# Substitutions in a nanobody directed at a PadR family regulator

The target was a PadR family transcriptional regulator from Halobacteria, possibly a single domain of the protein. Its site was a largely helical surface mixing polar side chains with exposed rings.

Target sequence: MATFTGFQRDQLMVIAGLDNPSGQALKEDLEKEYDSEINHGRLYPNLDTLVYSGFVEKGTIDRRTNSHQITEEGRSALTDHLEWEQQYF

Starting binder, a 117-residue nanobody (VHH): EVQLVESGGGLVQTGGSLRLSCTASGSISSFDSMGWYRQVPGTQYELVAGILSNGRTGYEDSVKGRFTISRDNAKNTLYLQMNSLKPEDTGMYYCAGLQFGSDQASWGQGTQVTVSS

The predicted pose of the binder on its target:
Amino acid sequence: MATFTGFQRDQLMVIAGLDNPSGQALKEDLEKEYDSEINHGRLYPNLDTLVYSGFVEKGTIDRRTNSHQITEEGRSALTDHLEWEQQYF
Amino acid sequence: EVQLVESGGGLVQTGGSLRLSCTASGSISSFDSMGWYRQVPGTQYELVAGILSNGRTGYEDSVKGRFTISRDNAKNTLYLQMNSLKPEDTGMYYCAGLQFGSDQASWGQGTQVTVSS
């Protein structure tokens, strides 16, 4: 059942709400919400896990920068989790 | 806490091969995902290859077809086989992984790979 951690869920949510964000754009949005720094050593292994799990598709903005788009599978997994949470509110 | 230690780096000529190893102090099977990253000094880390606990793998486009990631649970070791090496593959290579239920990655200290022309 567990498809992602809370941090990975937050990454997936931000990716779904932004238009093909870079890792840096994702990082900046999460840091605003968390009001704390997120280092690269935490950010990218978790993001890459979402990519290899099939929840995020990696694209290219330029030679140095990748874009990230939520997949259908990722959207479904995220929606299922949100529906579960909503039952308690 | 599980520690990761890389080995197998070195100096090799263009077209050569190296095999990197990453050994865990605990059980490698406790990792949900593991990967190899590389960095040229003064740049950001680049994901090279990753592997999930279910065996699914992924590769950066620049290494696809040349590099192979694998995991041997019996030897408690993650491998990166690097073939057809190019000067642009030069860098410090790091092993990293996430244990089940954790968002705090474990990182090795790195092993240097230098590809001469």

Numbering is sequential along each chain and follows no antibody scheme. All structures and binding outcomes came from a prediction model rather than from measurement.

Initially, the binder's CDR1 met target Thr49, CDR2 lay against target Tyr52 and Ser53, and CDR3 covered target Phe7, Arg42, Pro45 and Asn46. Framework residues also took part. Each round applied substitutions to the template, the best design up to that point.

## Round 1: G50E and S102N

Compared with the template, G50E and S102N were predicted to produce much looser binding. Binder Gly50 in CDR2 had formed a backbone hydrogen bond to target Tyr52, while Ser102 in CDR3 only grazed the target. The variant could not be placed reliably, but glutamate near target Asp48 may have caused charge repulsion.

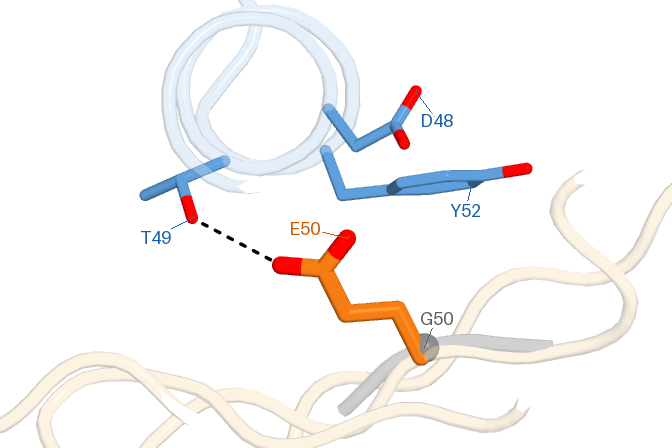
G50E near target Asp48, Thr49 and Tyr52, with the old side chain gray, the new one orange and target residues blue. Dashes in these pictures mark polar contacts in a single prediction; the discussion ignores those that don't recur across predictions.

## Round 2: R56S and G101E

R56S with G101E appeared detrimental to predicted binding. Binder Arg56 in CDR2 had rested on target Tyr52 and hydrogen-bonded to its backbone, whereas Gly101 in CDR3 merely brushed target Thr5. No dependable pose emerged, though serine plausibly lacked arginine's reach.

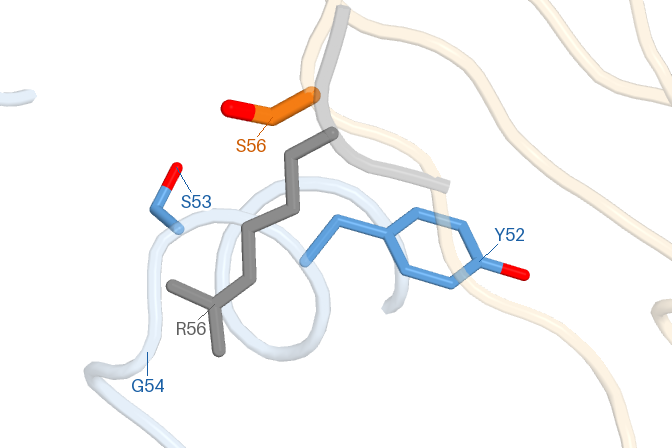
R56S beside target Tyr52, Ser53 and Gly54.

## Round 3: S33H, G50Y and A105I

Per the model, S33H, G50Y and A105I probably lowered affinity sharply. The small binder residues Ser33, Gly50 and Ala105 had met target Thr49, Tyr52 and Pro45, respectively. Enlarging them together may have crowded the interface, but the variant's position was too uncertain to tell.

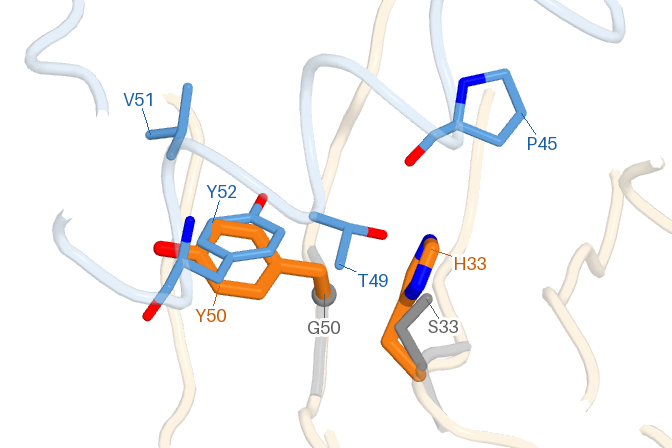
S33H and G50Y, overlaid on the template's pose, with target Pro45, Thr49, Val51 and Tyr52.

## Round 4: L52F and Q104A

L52F and Q104A gave predicted binding roughly equivalent to the template's. Binder Phe52 contacted target Thr49 and Tyr52, where leucine had contacted Tyr52 and Ser53, and Ala104 gave up a marginal contact with target Arg42. Binder Gln44 gained a hydrogen bond to target Tyr44, perhaps offsetting those lost between CDR2 and target Tyr52. The template was retained.

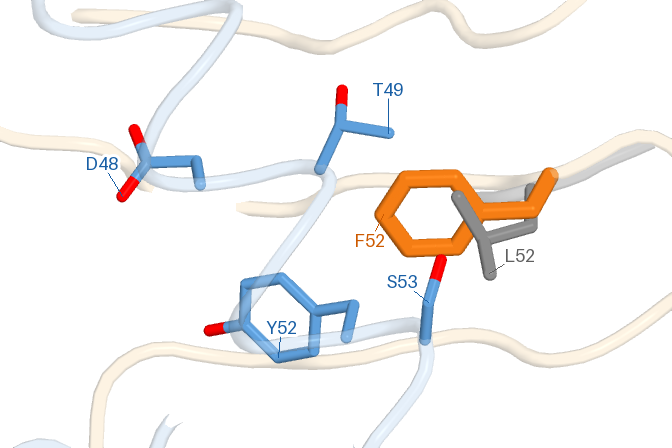
L52F among target Asp48, Thr49, Tyr52 and Ser53.

## Round 5: G58F and Y59R

G58F with Y59R appeared beneficial to predicted binding, and the variant became the template. In CDR2, binder Phe58 packed against target Val51 and Tyr52, a patch glycine had scarcely reached, while Arg59 made no lasting contact. Binder Ser33 also met target Tyr52, although Gly50 lost its hydrogen bond. Burial of nonpolar surface by the new ring was the likeliest explanation.

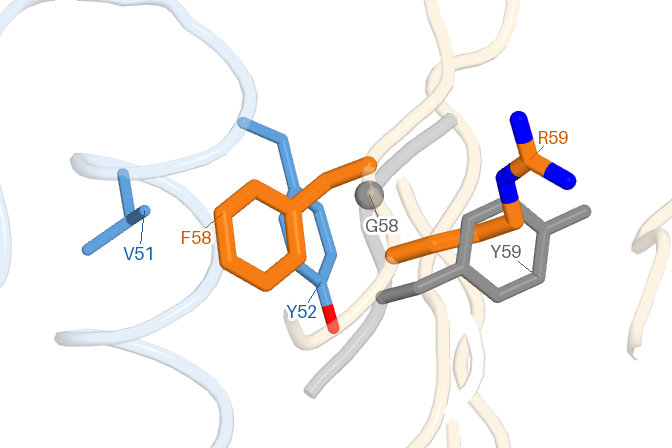
G58F and Y59R with target Val51 and Tyr52.

## Round 6: L52R, R56S and F58L

According to the model, L52R, R56S and F58L probably reduced affinity. Binder Arg52 kept contact with target Tyr52 and hydrogen-bonded to Ser53, but Ser56 lost arginine's bonds to the backbone of both. Binder Leu58 no longer reached target Val51. These losses apparently outweighed the polar gains.

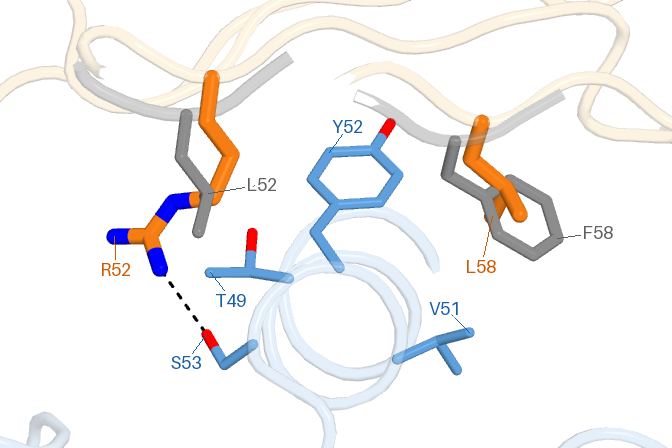
L52R and F58L near target Thr49, Val51, Tyr52 and Ser53.

## Round 7: L52M and L98I

Relative to the template, L52M and L98I were predicted to loosen binding. Binder Met52 exchanged target Ser53 for Thr49 while staying on Tyr52. In CDR3, Ile98 kept leucine's contact with target Pro45 but lost Asn46. Both positions remained hydrophobic, suggesting that shape mattered.

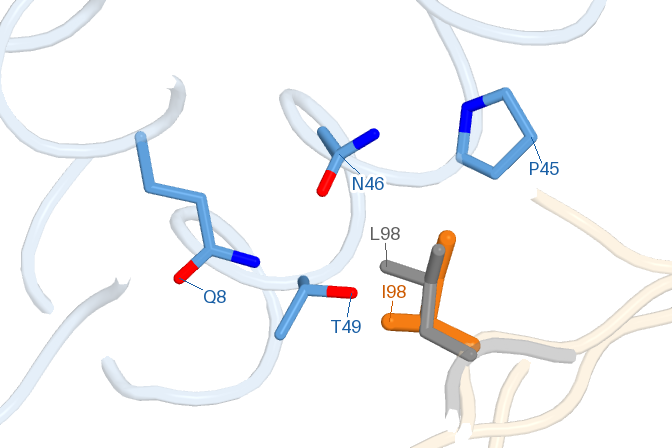
L98I with target Gln8, Pro45, Asn46 and Thr49.

## Round 8: D32N, F58G and Q104N

D32N, F58G and Q104N together appeared to harm predicted binding. Binder Asn32 and Asn104 only skimmed target Thr49 and Arg42. Removing the Phe58 ring gave up its packing against target Val51 and Tyr52, a loss that the restored hydrogen bond from binder Gly50 seemingly did not repay.

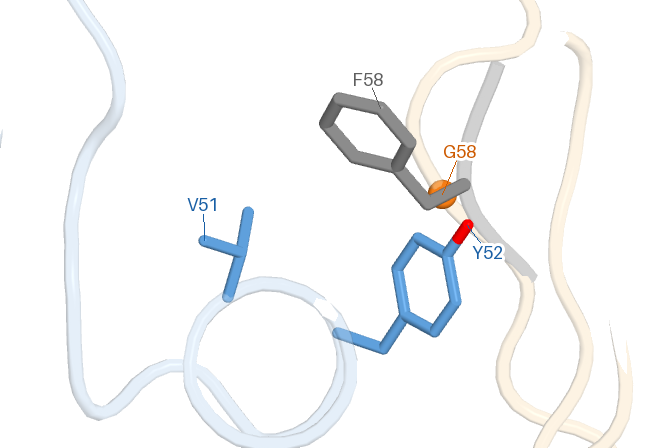
F58G beside target Val51 and Tyr52.

## Round 9: F58G, R59Y and Q104P

Per the model, F58G, R59Y and Q104P probably lowered affinity greatly, and no reliable pose was found. The CDR2 substitutions restored the starting sequence, leaving Pro104 as the only difference from that well-defined complex. Binder Gln104 had hardly touched target Arg42, so proline may have acted by distorting the backbone next to binder Asp103, the salt-bridge partner of Arg42.

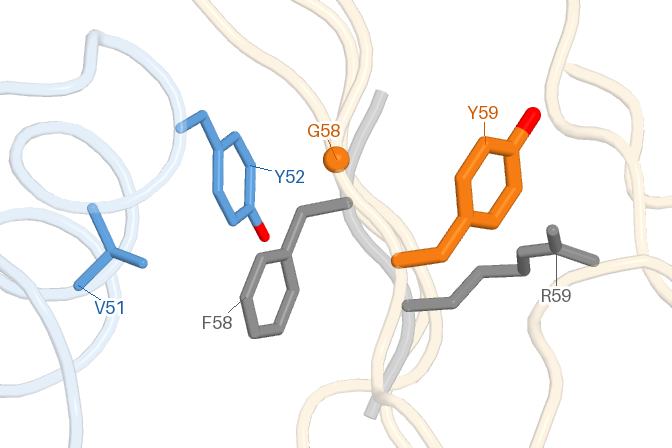
F58G and R59Y near target Val51 and Tyr52.

## Round 10: G50I and F58G

Against the template, G50I and F58G were predicted to produce tighter binding, and both were carried forward with Arg59. Binder Ile50 packed against target Asp48 and Tyr52, filling space that glycine had left open, and framework Tyr37 gained contact with target Pro45. Gly58 again surrendered the ring's packing, so isoleucine probably supplied a better way of covering target Tyr52.

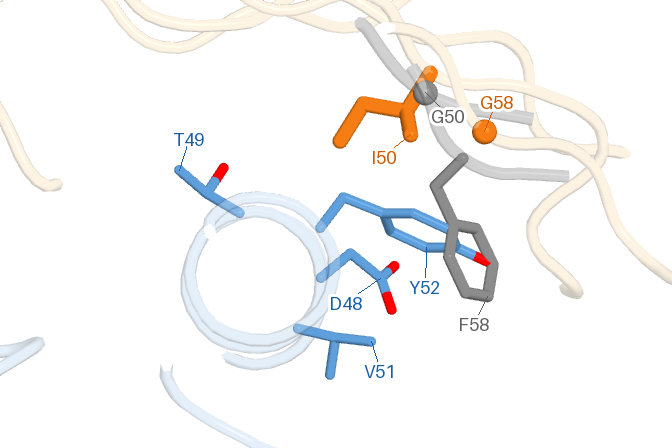
G50I and F58G with target Asp48, Thr49, Val51 and Tyr52.

## Round 11: L98N and A105M

L98N with A105M appeared highly detrimental to predicted binding. Binder Asn98 replaced leucine's packing on target Pro45 and Asn46 with a hydrogen bond to Asn46, while Met105 stayed on Pro45. Binder Asp103 lost its contacts with target Phe7 and Asn46. New hydrogen bonds to target Gln8 and Arg42 seemed a poor exchange for the nonpolar cover.

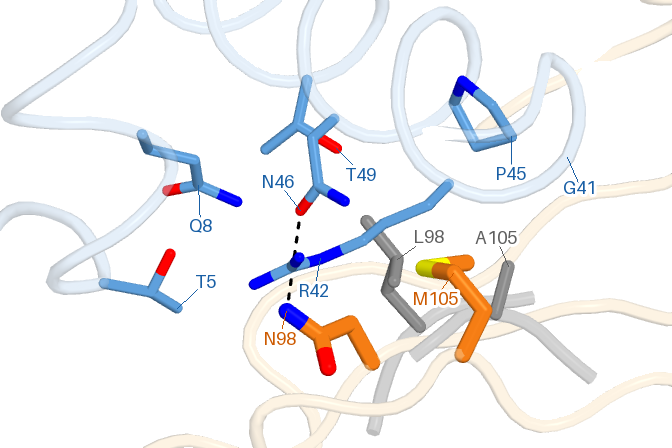
L98N and A105M amid target Gln8, Gly41, Arg42, Pro45 and Asn46.

## Round 12: L52V and L98I

In the model, L52V and L98I probably decreased affinity. Binder Val52 touched target Tyr52 instead of Ser53, and Ile98 retained both of leucine's partners, target Pro45 and Asn46. The contacts offered no clear explanation, although L98I had now appeared in two unfavorable variants.

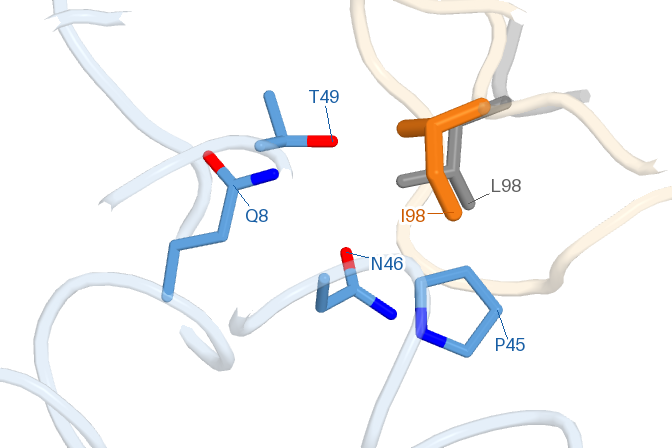
L98I near target Gln8, Pro45, Asn46 and Thr49.

## Round 13: I50L, L52W and R59H

Compared with the template, I50L, L52W and R59H gave far looser predicted binding. Binder Ile50 had covered target Asp48 and Tyr52, Leu52 had rested on Ser53, and Arg59 had been peripheral. Tryptophan may have been too bulky, or leucine wrongly branched, but the uncertain pose left this unresolved.

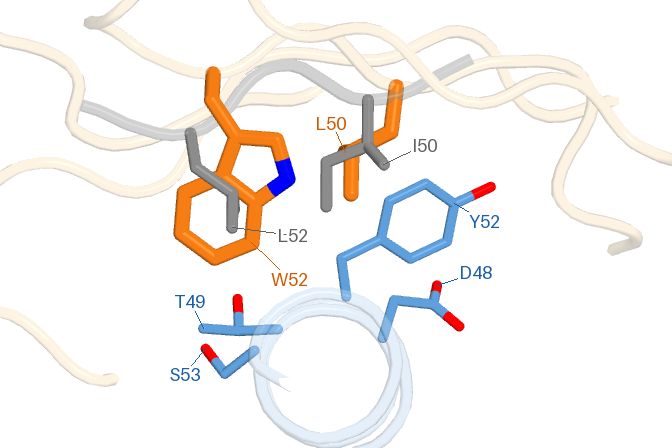
L52W and I50L with target Asp48, Thr49, Tyr52 and Ser53.

## Round 14: L98H and G101L

L98H with G101L appeared very damaging to predicted binding. Binder His98 hydrogen-bonded to target Gln8 and Thr49 but abandoned Pro45 and Asn46, while Leu101, like glycine, only grazed target Thr5. As in round 11, polar bonds apparently could not replace leucine's fit against the proline ring.

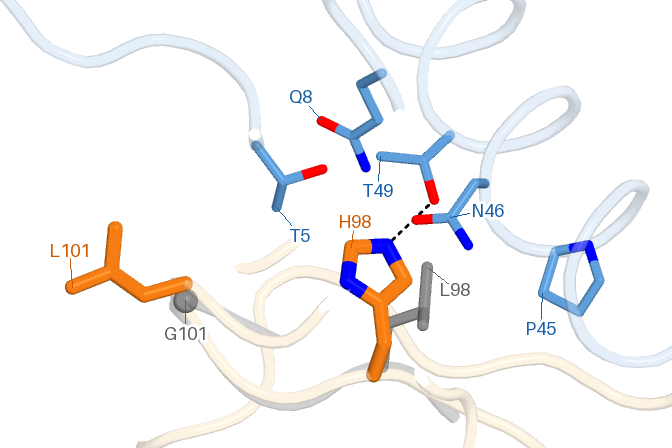
L98H and G101L among target Thr5, Gln8, Pro45, Asn46 and Thr49.

## Round 15: S33Q and R56Y

Per the model, S33Q and R56Y probably lowered affinity substantially. Binder Gln33 kept serine's hydrogen bond to target Thr49 and added one to the Pro45 backbone, but lost the close packing on Thr49. Binder Tyr56 forfeited arginine's bond to the target Tyr52 backbone, and binder Leu52 left target Ser53, suggesting a less snug CDR2.

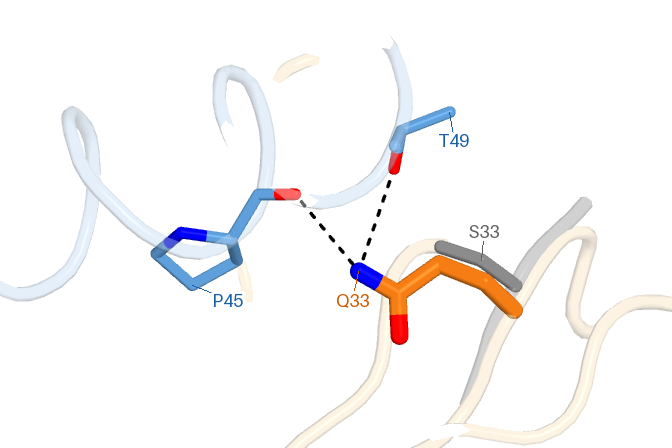
S33Q beside target Pro45 and Thr49.

## Round 16: D32E, R59F and S102N

D32E, R59F and S102N were predicted to bind more tightly than the template, and the variant replaced it. In CDR1, the longer Glu32 packed against target Thr49, which aspartate had only brushed. Binder Phe59 and Asn102 stayed marginal, near target Tyr52 and Thr5. The added reach was a plausible cause, although no substitution was tested alone.

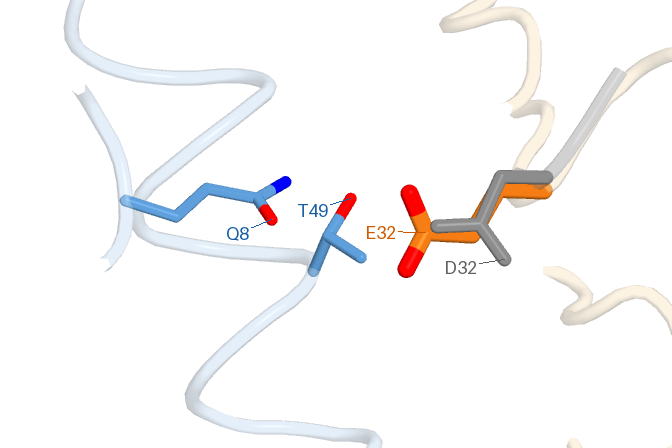
D32E with target Gln8 and Thr49.

## Round 17: E32H and Q104W

E32H with Q104W appeared unfavorable for predicted binding. Binder His32 still lay against target Thr49, and Trp104 packed on target Arg42, which glutamine had scarcely touched. The contacts did not account for the decline.

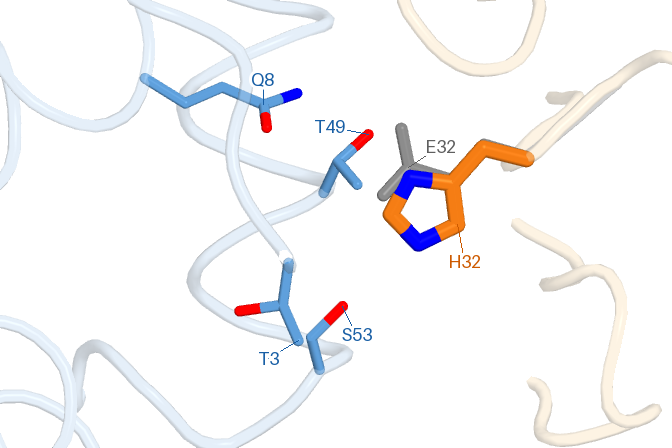
E32H near target Thr3, Gln8, Thr49 and Ser53.

## Round 18: I50S, F59K and N102S

By the model's estimate, I50S, F59K and N102S probably cut affinity sharply. Binder Ser50 kept contact with target Tyr52 but not Asp48, and binder Glu32 came away from target Thr49. Lys59 and Ser102 remained at the binder's periphery, so the smaller, polar residue at position 50 was the likeliest cause.

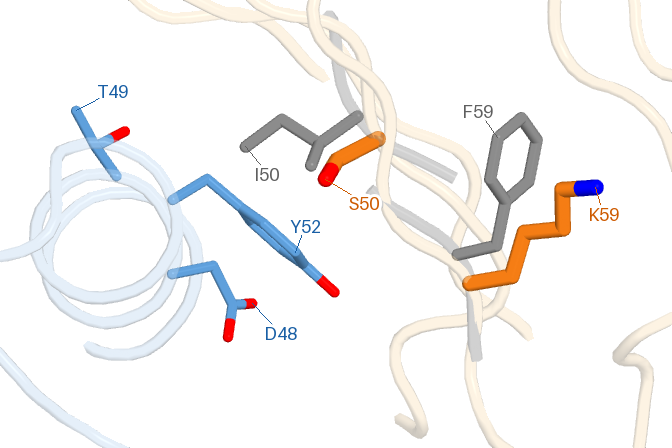
I50S and F59K with target Asp48, Thr49 and Tyr52.

## Round 19: E32L, S33G and I50G

Relative to the template, E32L, S33G and I50G were predicted to produce much weaker binding. Binder Leu32 and Gly33 lost their predecessors' hold on target Thr49, and Gly50 left Asp48 and Tyr52 uncovered. Framework contacts with target Gly41 and Pro45 also thinned. Gains by binder Leu52 and Arg56 apparently could not compensate.

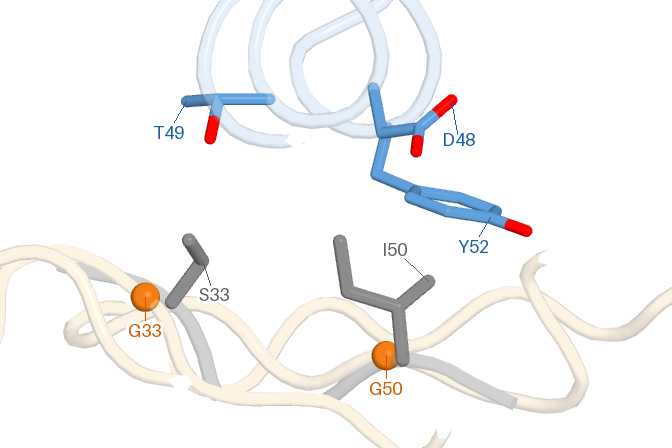
I50G and S33G near target Asp48, Thr49 and Tyr52.

## Final design and the preferences of the site

The best design came from round 16 and differed from the start by D32E, G50I, Y59F and S102N. Its interface was modelled confidently, and its predicted binding was far better than that of the starting nanobody.

Final sequence: EVQLVESGGGLVQTGGSLRLSCTASGSISSFESMGWYRQVPGTQYELVAIILSNGRTGFEDSVKGRFTISRDNAKNTLYLQMNSLKPEDTGMYYCAGLQFGNDQASWGQGTQVTVSS

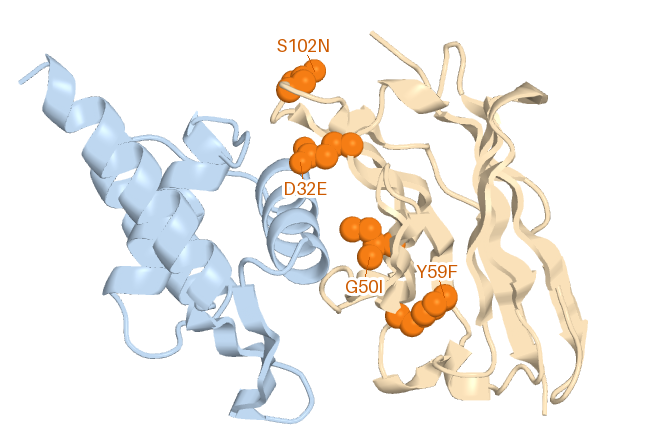
The final complex, with the target pale blue, the binder pale orange and side chains differing from the start as orange spheres.

The predictions favored close nonpolar packing along the target helix from Pro45 to Ser53, bordered by hydrogen bonds. In the binder, this meant isoleucine at 50 against target Asp48 and Tyr52, and leucine at 98 over target Pro45 and Asn46. Target Thr49 was best served by a small hydroxyl side chain at binder position 33 and glutamate at 32. Leucine at 52, with phenylalanine apparently tolerated, and a long hydrogen-bond donor, arginine, at 56 suited target Tyr52 and Ser53.

The best design also kept Asp103 paired with target Arg42, a compact Ala105 on target Pro45, and framework Tyr37, Gln44, Leu47 and Trp107 along the target surface from His40 to Tyr52. Of these, only Ala105 was varied.

Because substitutions came in groups, individual preferences remained inferences. The predictions argued against polar replacements at binder positions 50 and 98, isoleucine at 98, larger residues at 33, loss of Arg56 and proline at 104. They did not favor extra hydrogen bonds gained at the expense of packing.